# Nanobody substitutions at a helical site on an acyl carrier protein

A binder at this site faces a mixed chemical problem: it must cover exposed aliphatic side chains on a helical surface while accommodating the acidic and basic groups beside them. The target is the meromycolate extension acyl carrier protein from Alphaproteobacteria, and the binder is a 112-residue nanobody. All structures and effects described here are computed predictions, not measurements.

Target sequence: MTREAIFNDLNEIFADVLDLGDLSLTEATIADDVEEWDSLSHIRLVVSIEQHYGFKFTTAEIEALKSVGDLVDCIQKKTG

Starting nanobody: EVQLVESGGGLVQAGGSLRLSCVASGITLEDGITAWYRQPPGNERDWVATIYRDFPLYADSVKGRFTVSRDNAKNTLYLQMNSLEPEDTATYYCWDDNRKIWGQGTLVTVSS

Structure prediction before any mutation:
Amino acid sequence: MTREAIFNDLNEIFADVLDLGDLSLTEATIADDVEEWDSLSHIRLVVSIEQHYGFKFTTAEIEALKSVGDLVDCIQKKTG
Amino acid sequence: EVQLVESGGGLVQAGGSLRLSCVASGITLEDGITAWYRQPPGNERDWVATIYRDFPLYADSVKGRFTVSRDNAKNTLYLQMNSLEPEDTATYYCWDDNRKIWGQGTLVTVSS
Repeated sequence: MTREAIFNDLNEIFADVLDLGDLSLTEATIADDVEEWDSLSHIRLVVSIEQHYGFKFTTAEIEALKSVGDLVDCIQKKTG
Repeated sequence: EVQLVESGGGLVQAGGSLRLSCVASGITLEDGITAWYRQPPGNERDWVATIYRDFPLYADSVKGRFTVSRDNAKNTLYLQMNSLEPEDTATYYCWDDNRKIWGQGTLVTVSS
């Protein structure tokens, strides 16, 4: 999948999981940039992404995710 | 009906240990997100720990002292609390993220 397509999916997923109306994610976005993105919602986001794309993150992948760019990289690798 | 029932709370001296249990019925905990929260007297409910599959996460205030775990055969979530401090005094609640439900809570009082 293209990075643009994944960002479009993630904007929708994040907005839904975090209960936000407007959200425009960038490569550099991290949890500290989004108040609603805490430890529990981080796991909720992981689960929602897994359900959307039909794969499971490994423990190492979940621990390595620090930015939305990292997340998109991982999704491209697992869907590609 | 889906229910979460916490138990194991009580009075314990500072430095002591306690293990909380949360028995689920009507739902299987194994593949879901489940968590422990606590509400100190007169305060808001605070997150303590979360487990998803084999990924535990902890609040900084309890990291290294508390361990969250799950027994899939008993459909039970546990919170092992070690090195307890008076500041850990609170009502502890189990949370199931899939069904958006709370347990009734179990009171933990840590005396000095």

Numbering is sequential along each chain and follows no antibody scheme. Residues belong to the binder unless labelled as the target's. Each round modifies the template, meaning the best design so far.

## 1. p.Leu57Glu

Leu57, in CDR2, rests against target Ser39 and Ile43. With p.Leu57Glu, predicted binding is essentially unchanged, and the starting design remains the template. Glutamate reaches the same two residues, which suggests that its methylene groups can stand in for leucine.

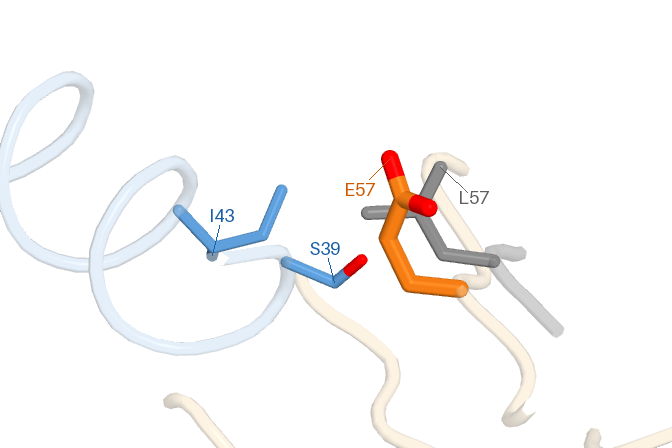
Position 57 in p.Leu57Glu beside target Ser39 and Ile43, with the old side chain gray, the new one orange and target residues blue. These views use one predicted model apiece and draw its polar contacts as dashes; a bond that most other predictions lack is treated as absent in the text.

## 2. p.Thr50Ile

Thr50, in CDR2, touches target Leu40. After p.Thr50Ile, the binder is expected to gain affinity, and the substitution enters the template. Isoleucine meets the same leucine, probably offering it a better nonpolar partner than a hydroxyl-bearing side chain.

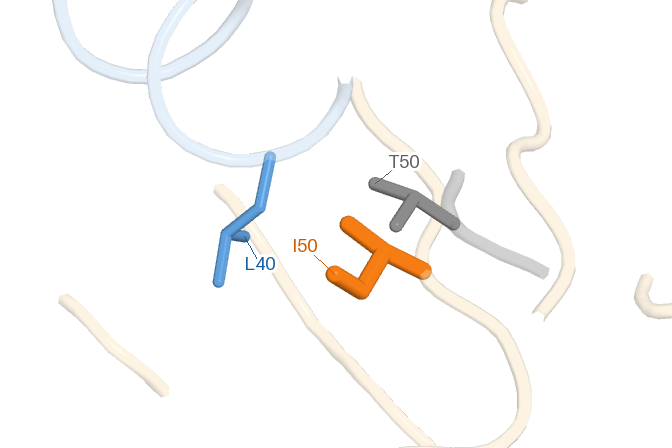
The p.Thr50Ile substitution beside target Leu40.

## 3. p.Ile33Val

Ile33, in CDR1, lies against target Ile43, Arg44 and Val47. Carrying p.Ile33Val, the binder is predicted to be about as strong as the template, which is retained. Valine reaches only target Ile43, while Asp54 gains a hydrogen bond to target Thr59 that may offset the lost packing.

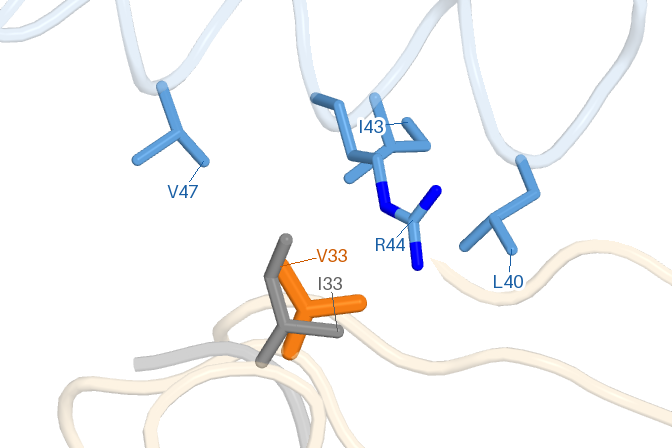
The p.Ile33Val substitution with target Leu40, Ile43, Arg44 and Val47.

## 4. p.Tyr52Leu + p.Phe55Tyr

In CDR2, Tyr52 contacts target Ile43, Val47 and Glu50, hydrogen-bonding to the last, and Phe55 touches target Thr59 and Ile62. With p.Tyr52Leu + p.Phe55Tyr, modelled binding improves, and both are carried forward.

Leu52 keeps target Ile43 and Val47 but gives up the glutamate, while Tyr55 adds target Ile43 and Glu63 to the ring's contacts. Broader coverage may outweigh the lost hydrogen bond, although neither substitution can be credited alone.

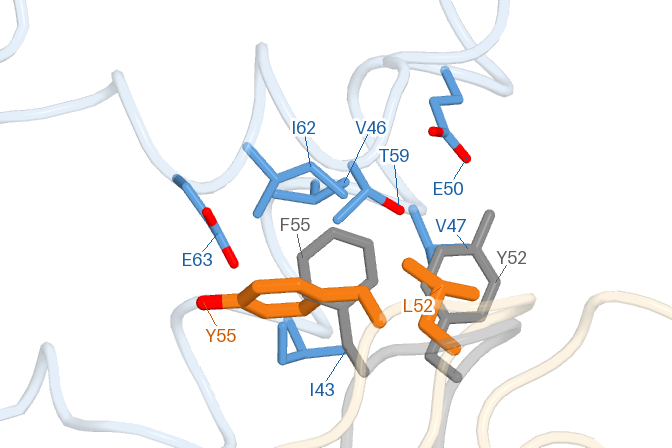
The p.Tyr52Leu + p.Phe55Tyr pair with target Ile43, Val47, Glu50, Thr59, Ile62 and Glu63.

## 5. p.Tyr55Ser

Tyr55 spans target Ile43, Thr59, Ile62 and Glu63. After p.Tyr55Ser, computed affinity falls below that of the template. Serine touches and hydrogen-bonds to target Thr59 alone, and seems too short to replace the ring's packing.

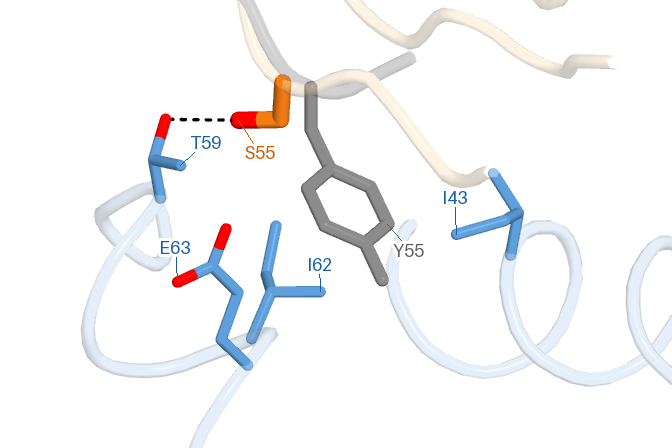
The p.Tyr55Ser substitution with target Ile43, Thr59, Ile62 and Glu63.

## 6. p.Ile33Asp + p.Tyr55His

Ile33 covers target Ile43, Arg44 and Val47, and Tyr55 reaches from target Ile43 to the helix bearing target Ile62. Carrying p.Ile33Asp + p.Tyr55His, the binder is predicted to be much weaker than the template. No reliable bound arrangement emerges, so the new contacts are unknown. Placing polar groups against aliphatic surface is a plausible cost.

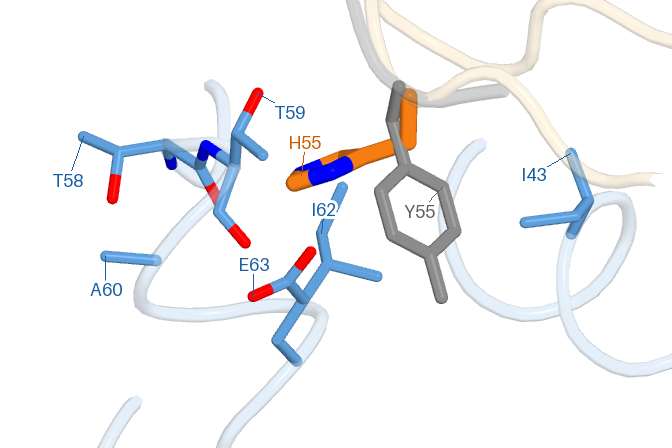
The p.Tyr55His substitution, with the variant laid onto the template's pose, near target Ile43, Thr59, Ile62 and Glu63.

## 7. p.Gly32Ser + p.Leu57Val

Gly32, in CDR1, has no consistent target contact, whereas Leu57 touches target Ser39 and Ile43. With p.Gly32Ser + p.Leu57Val, predicted binding improves, and the pair joins the template. Ser32 also lacks a consistent partner and Val57 only grazes those two target residues, so the contacts do not explain the gain.

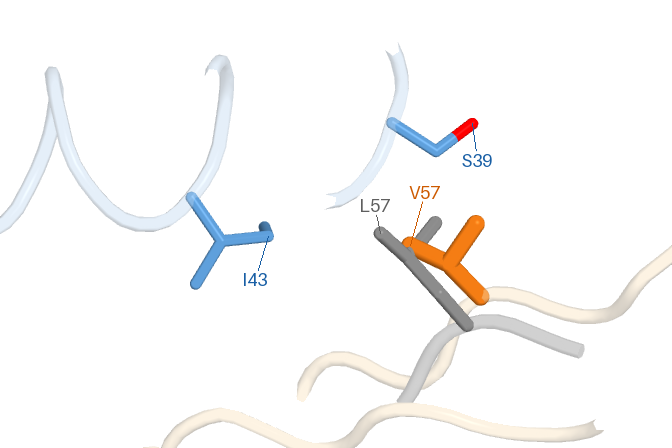
The p.Leu57Val substitution beside target Ser39 and Ile43.

## 8. p.Leu52Ile + p.Arg53Ser

Leu52 sits on target Ile43 and Val47. Its neighbour Arg53 forms a salt bridge with target Glu50, hydrogen-bonds to the backbone of target Phe57 and lies against the like-charged target Lys56. After p.Leu52Ile + p.Arg53Ser, a large loss of affinity is expected relative to the template. The complex cannot be modelled with confidence. Serine cannot supply the salt bridge, but either substitution could be responsible.

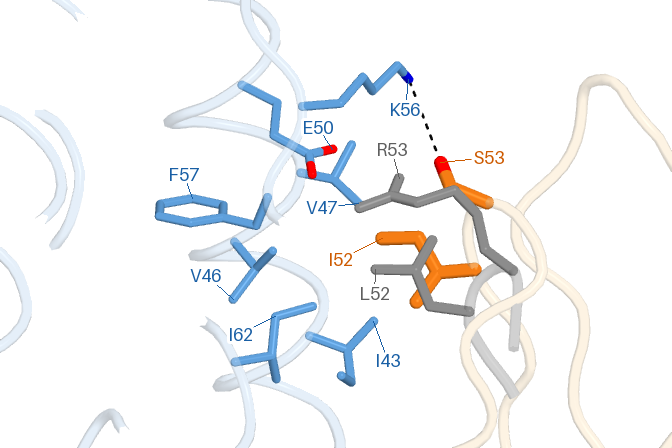
The p.Leu52Ile + p.Arg53Ser pair with target Ile43, Val47, Glu50, Lys56 and Phe57.

## 9. p.Pro56Lys

Pro56, in CDR2, makes no lasting contact with the target. Carrying p.Pro56Lys, the binder is predicted to be much stronger and becomes the template. The lysine has no stable partner either, but Ile50 now also reaches target Ile43. The effect may be indirect, with removal of proline's backbone constraint letting the loop settle differently.

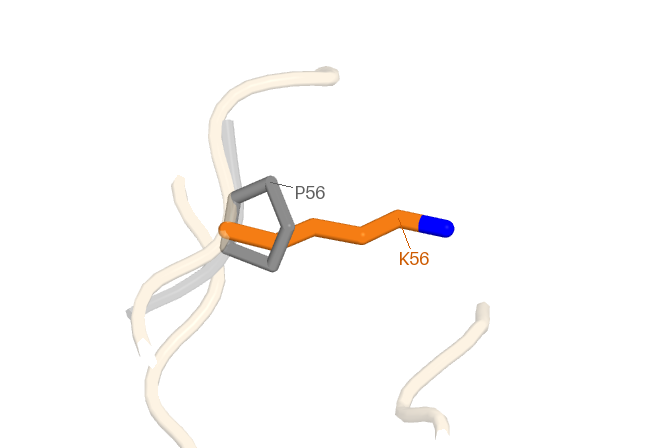
The p.Pro56Lys substitution, with no target residue close enough to draw.

## 10. p.Leu52Ile + p.Tyr55Trp

Leu52 contacts target Ile43 and Val47, and Tyr55 contacts target Ile43, Thr59, Ile62 and Glu63. With p.Leu52Ile + p.Tyr55Trp, modelled binding deteriorates sharply relative to the template.

Ile52 retains only target Ile43, and Trp55 lies against target His42, Ile43, Val46 and Ile62. Arg53 loses its hydrogen bond to target Phe57. The altered shapes may shift the loop, though their separate effects are unresolved.

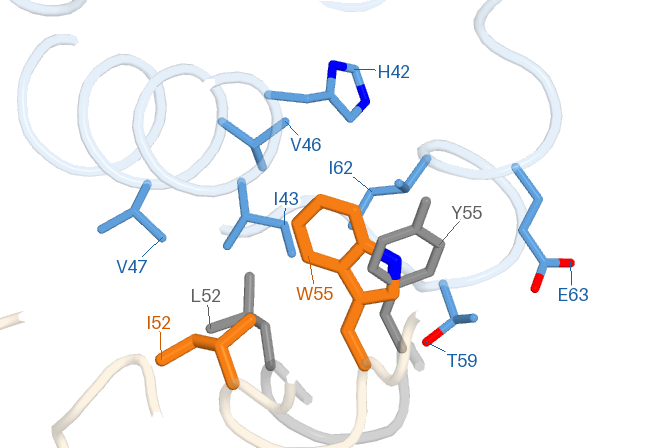
The p.Leu52Ile + p.Tyr55Trp pair with target His42, Ile43, Val46, Val47 and Ile62.

## 11. p.Asp97Tyr

Asp97, in CDR3, forms a salt bridge with target Arg44. After p.Asp97Tyr, the binder shows a computed loss of affinity against the template. Tyrosine leans on that arginine and hydrogen-bonds to it, and the like-charged Lys100 is no longer nearby. These changes apparently fail to repay the lost charge pair.

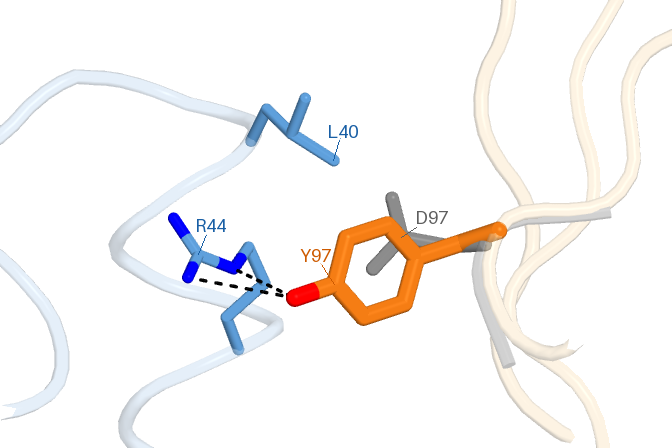
The p.Asp97Tyr substitution with target Leu40 and Arg44.

## 12. p.Tyr55Asn

Tyr55 links target Ile43 with target Thr59, Ile62 and Glu63. Carrying p.Tyr55Asn, the binder is expected to be far weaker than the template. Asparagine keeps only target Ile62, and Ile50 loses target Ile43. The small amide probably leaves much of the ring's space unfilled.

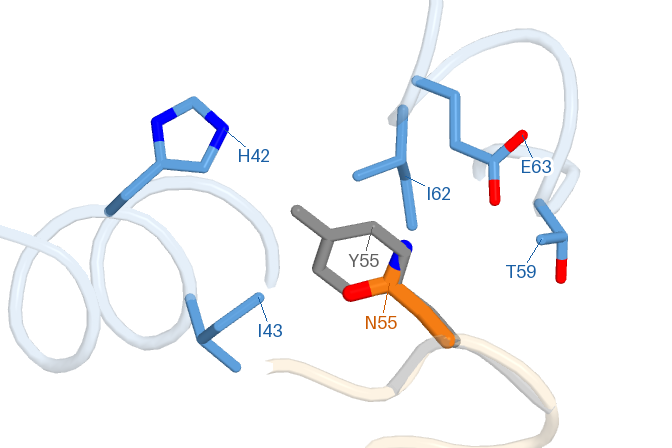
The p.Tyr55Asn substitution with target Ile43, Thr59, Ile62 and Glu63.

## 13. p.Leu52Ile

Leu52 rests on target Ile43 and Val47. With p.Leu52Ile alone, predicted binding drops far below the template's. Isoleucine touches both residues too, so the contacts give no explanation, though branching nearer the backbone may fit this loop poorly. This substitution could account for much of the loss in rounds 8 and 10.

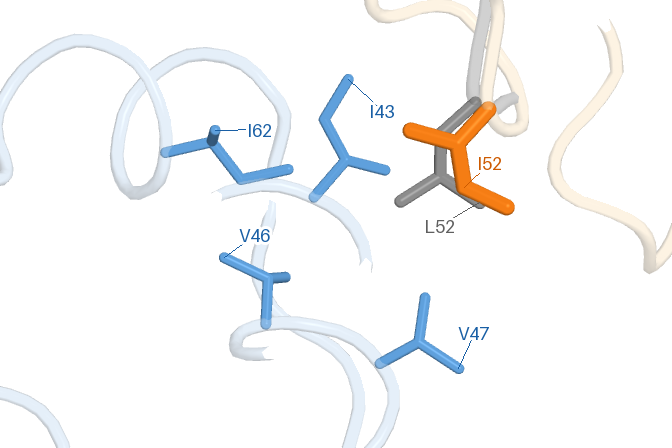
The p.Leu52Ile substitution with target Ile43, Val46, Val47 and Ile62.

## 14. p.Leu52Ile + p.Tyr55Phe

Leu52 and Tyr55 share target Ile43, with the leucine extending to target Val47 and the ring to target Thr59, Ile62 and Glu63. After p.Leu52Ile + p.Tyr55Phe, modelled affinity is far lower than the template's. Both positions keep their partners, but Ile50 loses target Ile43. Because Ile52 alone produces a large loss, the value of the tyrosine hydroxyl remains unknown.

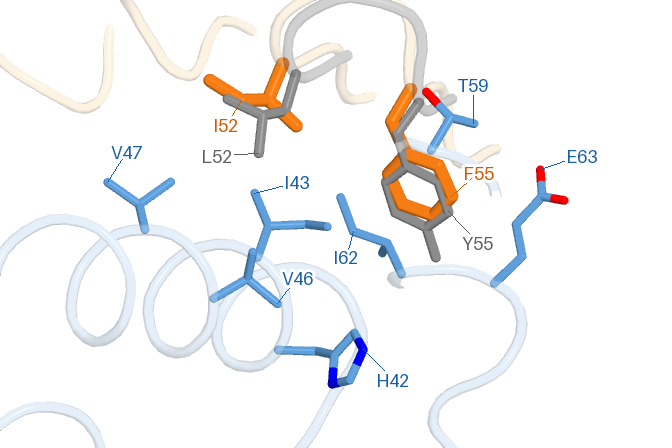
The p.Leu52Ile + p.Tyr55Phe pair with target Ile43, Val47, Thr59, Ile62 and Glu63.

## 15. p.Tyr55Gln

The Tyr55 ring covers target Ile43, Thr59, Ile62 and Glu63. Carrying p.Tyr55Gln, the binder is predicted to be much weaker than the template.

Glutamine merely brushes target Ile43 and Ile62. Val57 gains packing against target Ile43 as Ile50 loses it, and Arg53 loses both its packing against target Lys56 and its hydrogen bond to target Phe57. The ring may therefore help position the surrounding loop.

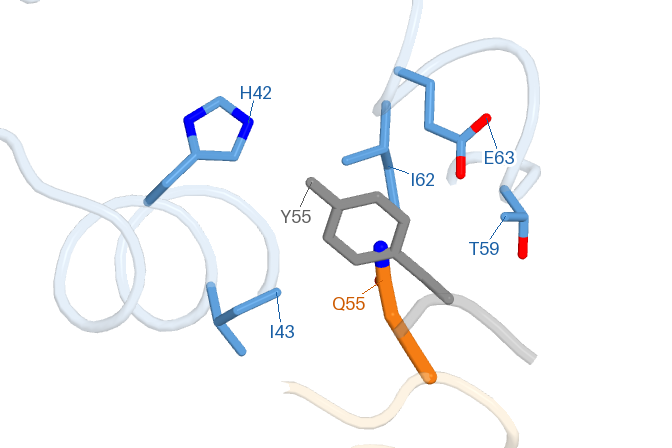
The p.Tyr55Gln substitution with target Ile43, Thr59, Ile62 and Glu63.

## 16. p.Tyr55Lys + p.Lys100Asp

Tyr55 meets target Ile43, Thr59, Ile62 and Glu63, while Lys100, in CDR3, sits near target Arg44. With p.Tyr55Lys + p.Lys100Asp, computed binding deteriorates greatly relative to the template.

Lys55 touches target Ile62 and forms a salt bridge with target Glu63. Asp100 finds no stable partner, and Arg53 no longer rests against target Lys56. The new charge pair seems insufficient to replace the ring, although either substitution may contribute.

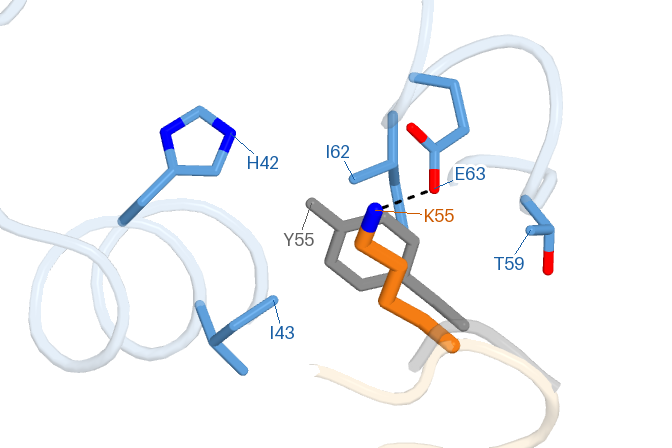
The p.Tyr55Lys substitution with target Ile43, Thr59, Ile62 and Glu63.

## 17. p.Ile50Thr

Ile50 contacts target Leu40 and Ile43. After the reversion p.Ile50Thr, a large loss of affinity is predicted against the template. Threonine touches both residues, so the difference probably lies in its smaller, more polar surface, consistent with round 2.

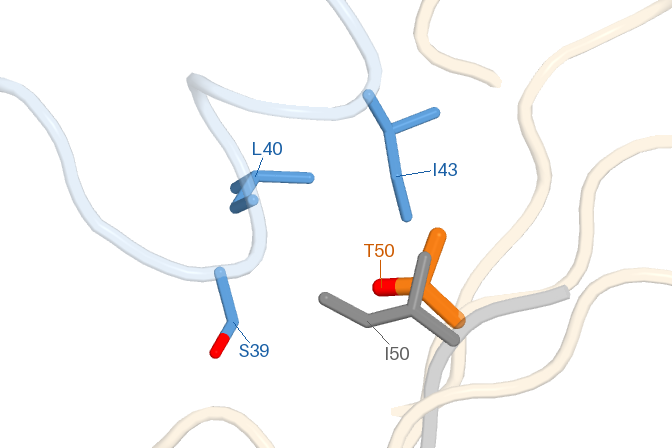
The p.Ile50Thr substitution with target Ser39, Leu40 and Ile43.

## 18. p.Arg53Phe + p.Tyr55His

Arg53 engages target Glu50, Lys56 and Phe57, and Tyr55 covers the patch around target Ile43 and Ile62. Carrying p.Arg53Phe + p.Tyr55His, the binder is expected to be far weaker than the template. Its placement is too uncertain to assign contacts. Removing the positive charge and shrinking the ring could both matter.

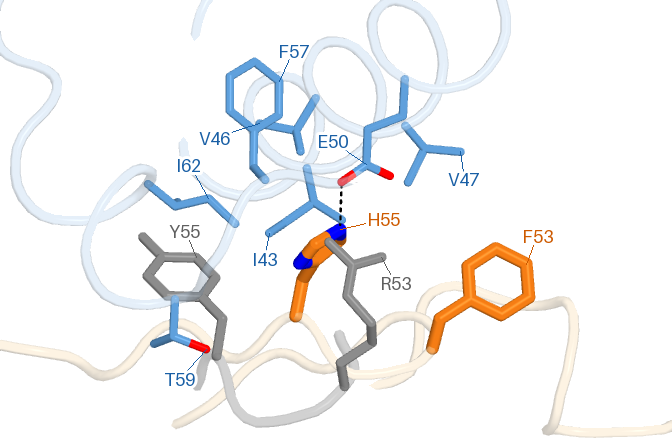
The p.Arg53Phe + p.Tyr55His pair with target Ile43, Glu50, Phe57, Thr59 and Ile62.

## 19. p.Leu52Gly + p.Val57Leu

Leu52 lies on target Ile43 and Val47, while Val57 skims target Ser39 and Ile43. With p.Leu52Gly + p.Val57Leu, predicted binding falls steeply relative to the template, and no dependable pose is found. Earlier templates accommodate Leu57, making removal of the side chain at position 52 the likelier cause, though it is not tested alone.

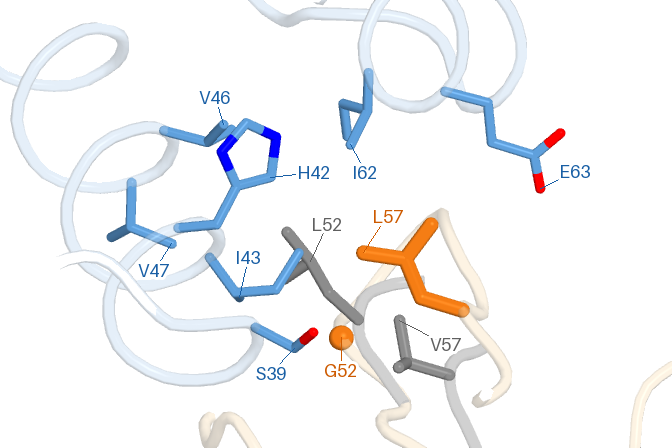
The p.Leu52Gly + p.Val57Leu pair with target Ser39, Ile43, Val46 and Val47.

## The final design and the site's preferences

The best design is the template from round 9, carrying p.Gly32Ser + p.Thr50Ile + p.Tyr52Leu + p.Phe55Tyr + p.Pro56Lys + p.Leu57Val. It is predicted to bind far better than the starting nanobody, with a confidently modelled interface.

Final nanobody: EVQLVESGGGLVQAGGSLRLSCVASGITLEDSITAWYRQPPGNERDWVAIILRDYKVYADSVKGRFTVSRDNAKNTLYLQMNSLEPEDTATYYCWDDNRKIWGQGTLVTVSS

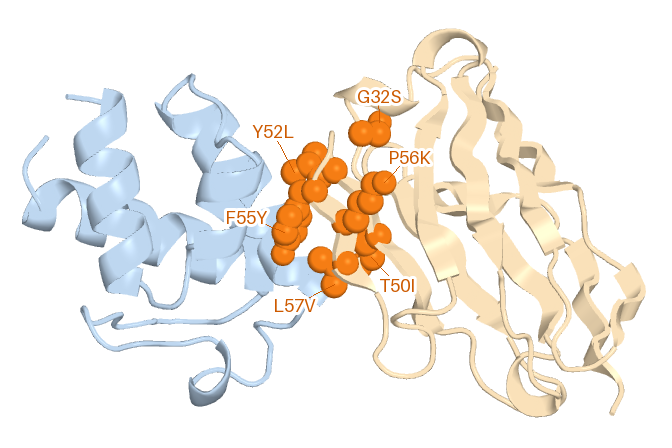
The whole final complex, with the target pale blue, the binder pale orange and side chains that differ from the start as orange spheres.

The predictions favor a nonpolar core centred on target Ile43, with isoleucine at binder position 50, leucine at 52 and tyrosine at 55 reaching across to target Thr59, Ile62 and Glu63. Ile33 adds to this core, although valine is tolerated there in an early template. Framework Trp47, never varied, rests on target Ser39.

At the rim, the favored design pairs Asp97 with target Arg44 and Arg53 with target Glu50, though only the aspartate is tested alone. Lysine is preferred to proline at binder position 56 despite having no steady contact, and Ser32 and Val57 are supported only as a pair.

The predictions argue against threonine at 50, isoleucine at 52, small or flexible polar side chains at 55, and trading the charge at 97 for tyrosine. They favor a core matched in shape as well as hydrophobicity, since touching the same target residues does not ensure the same predicted affinity.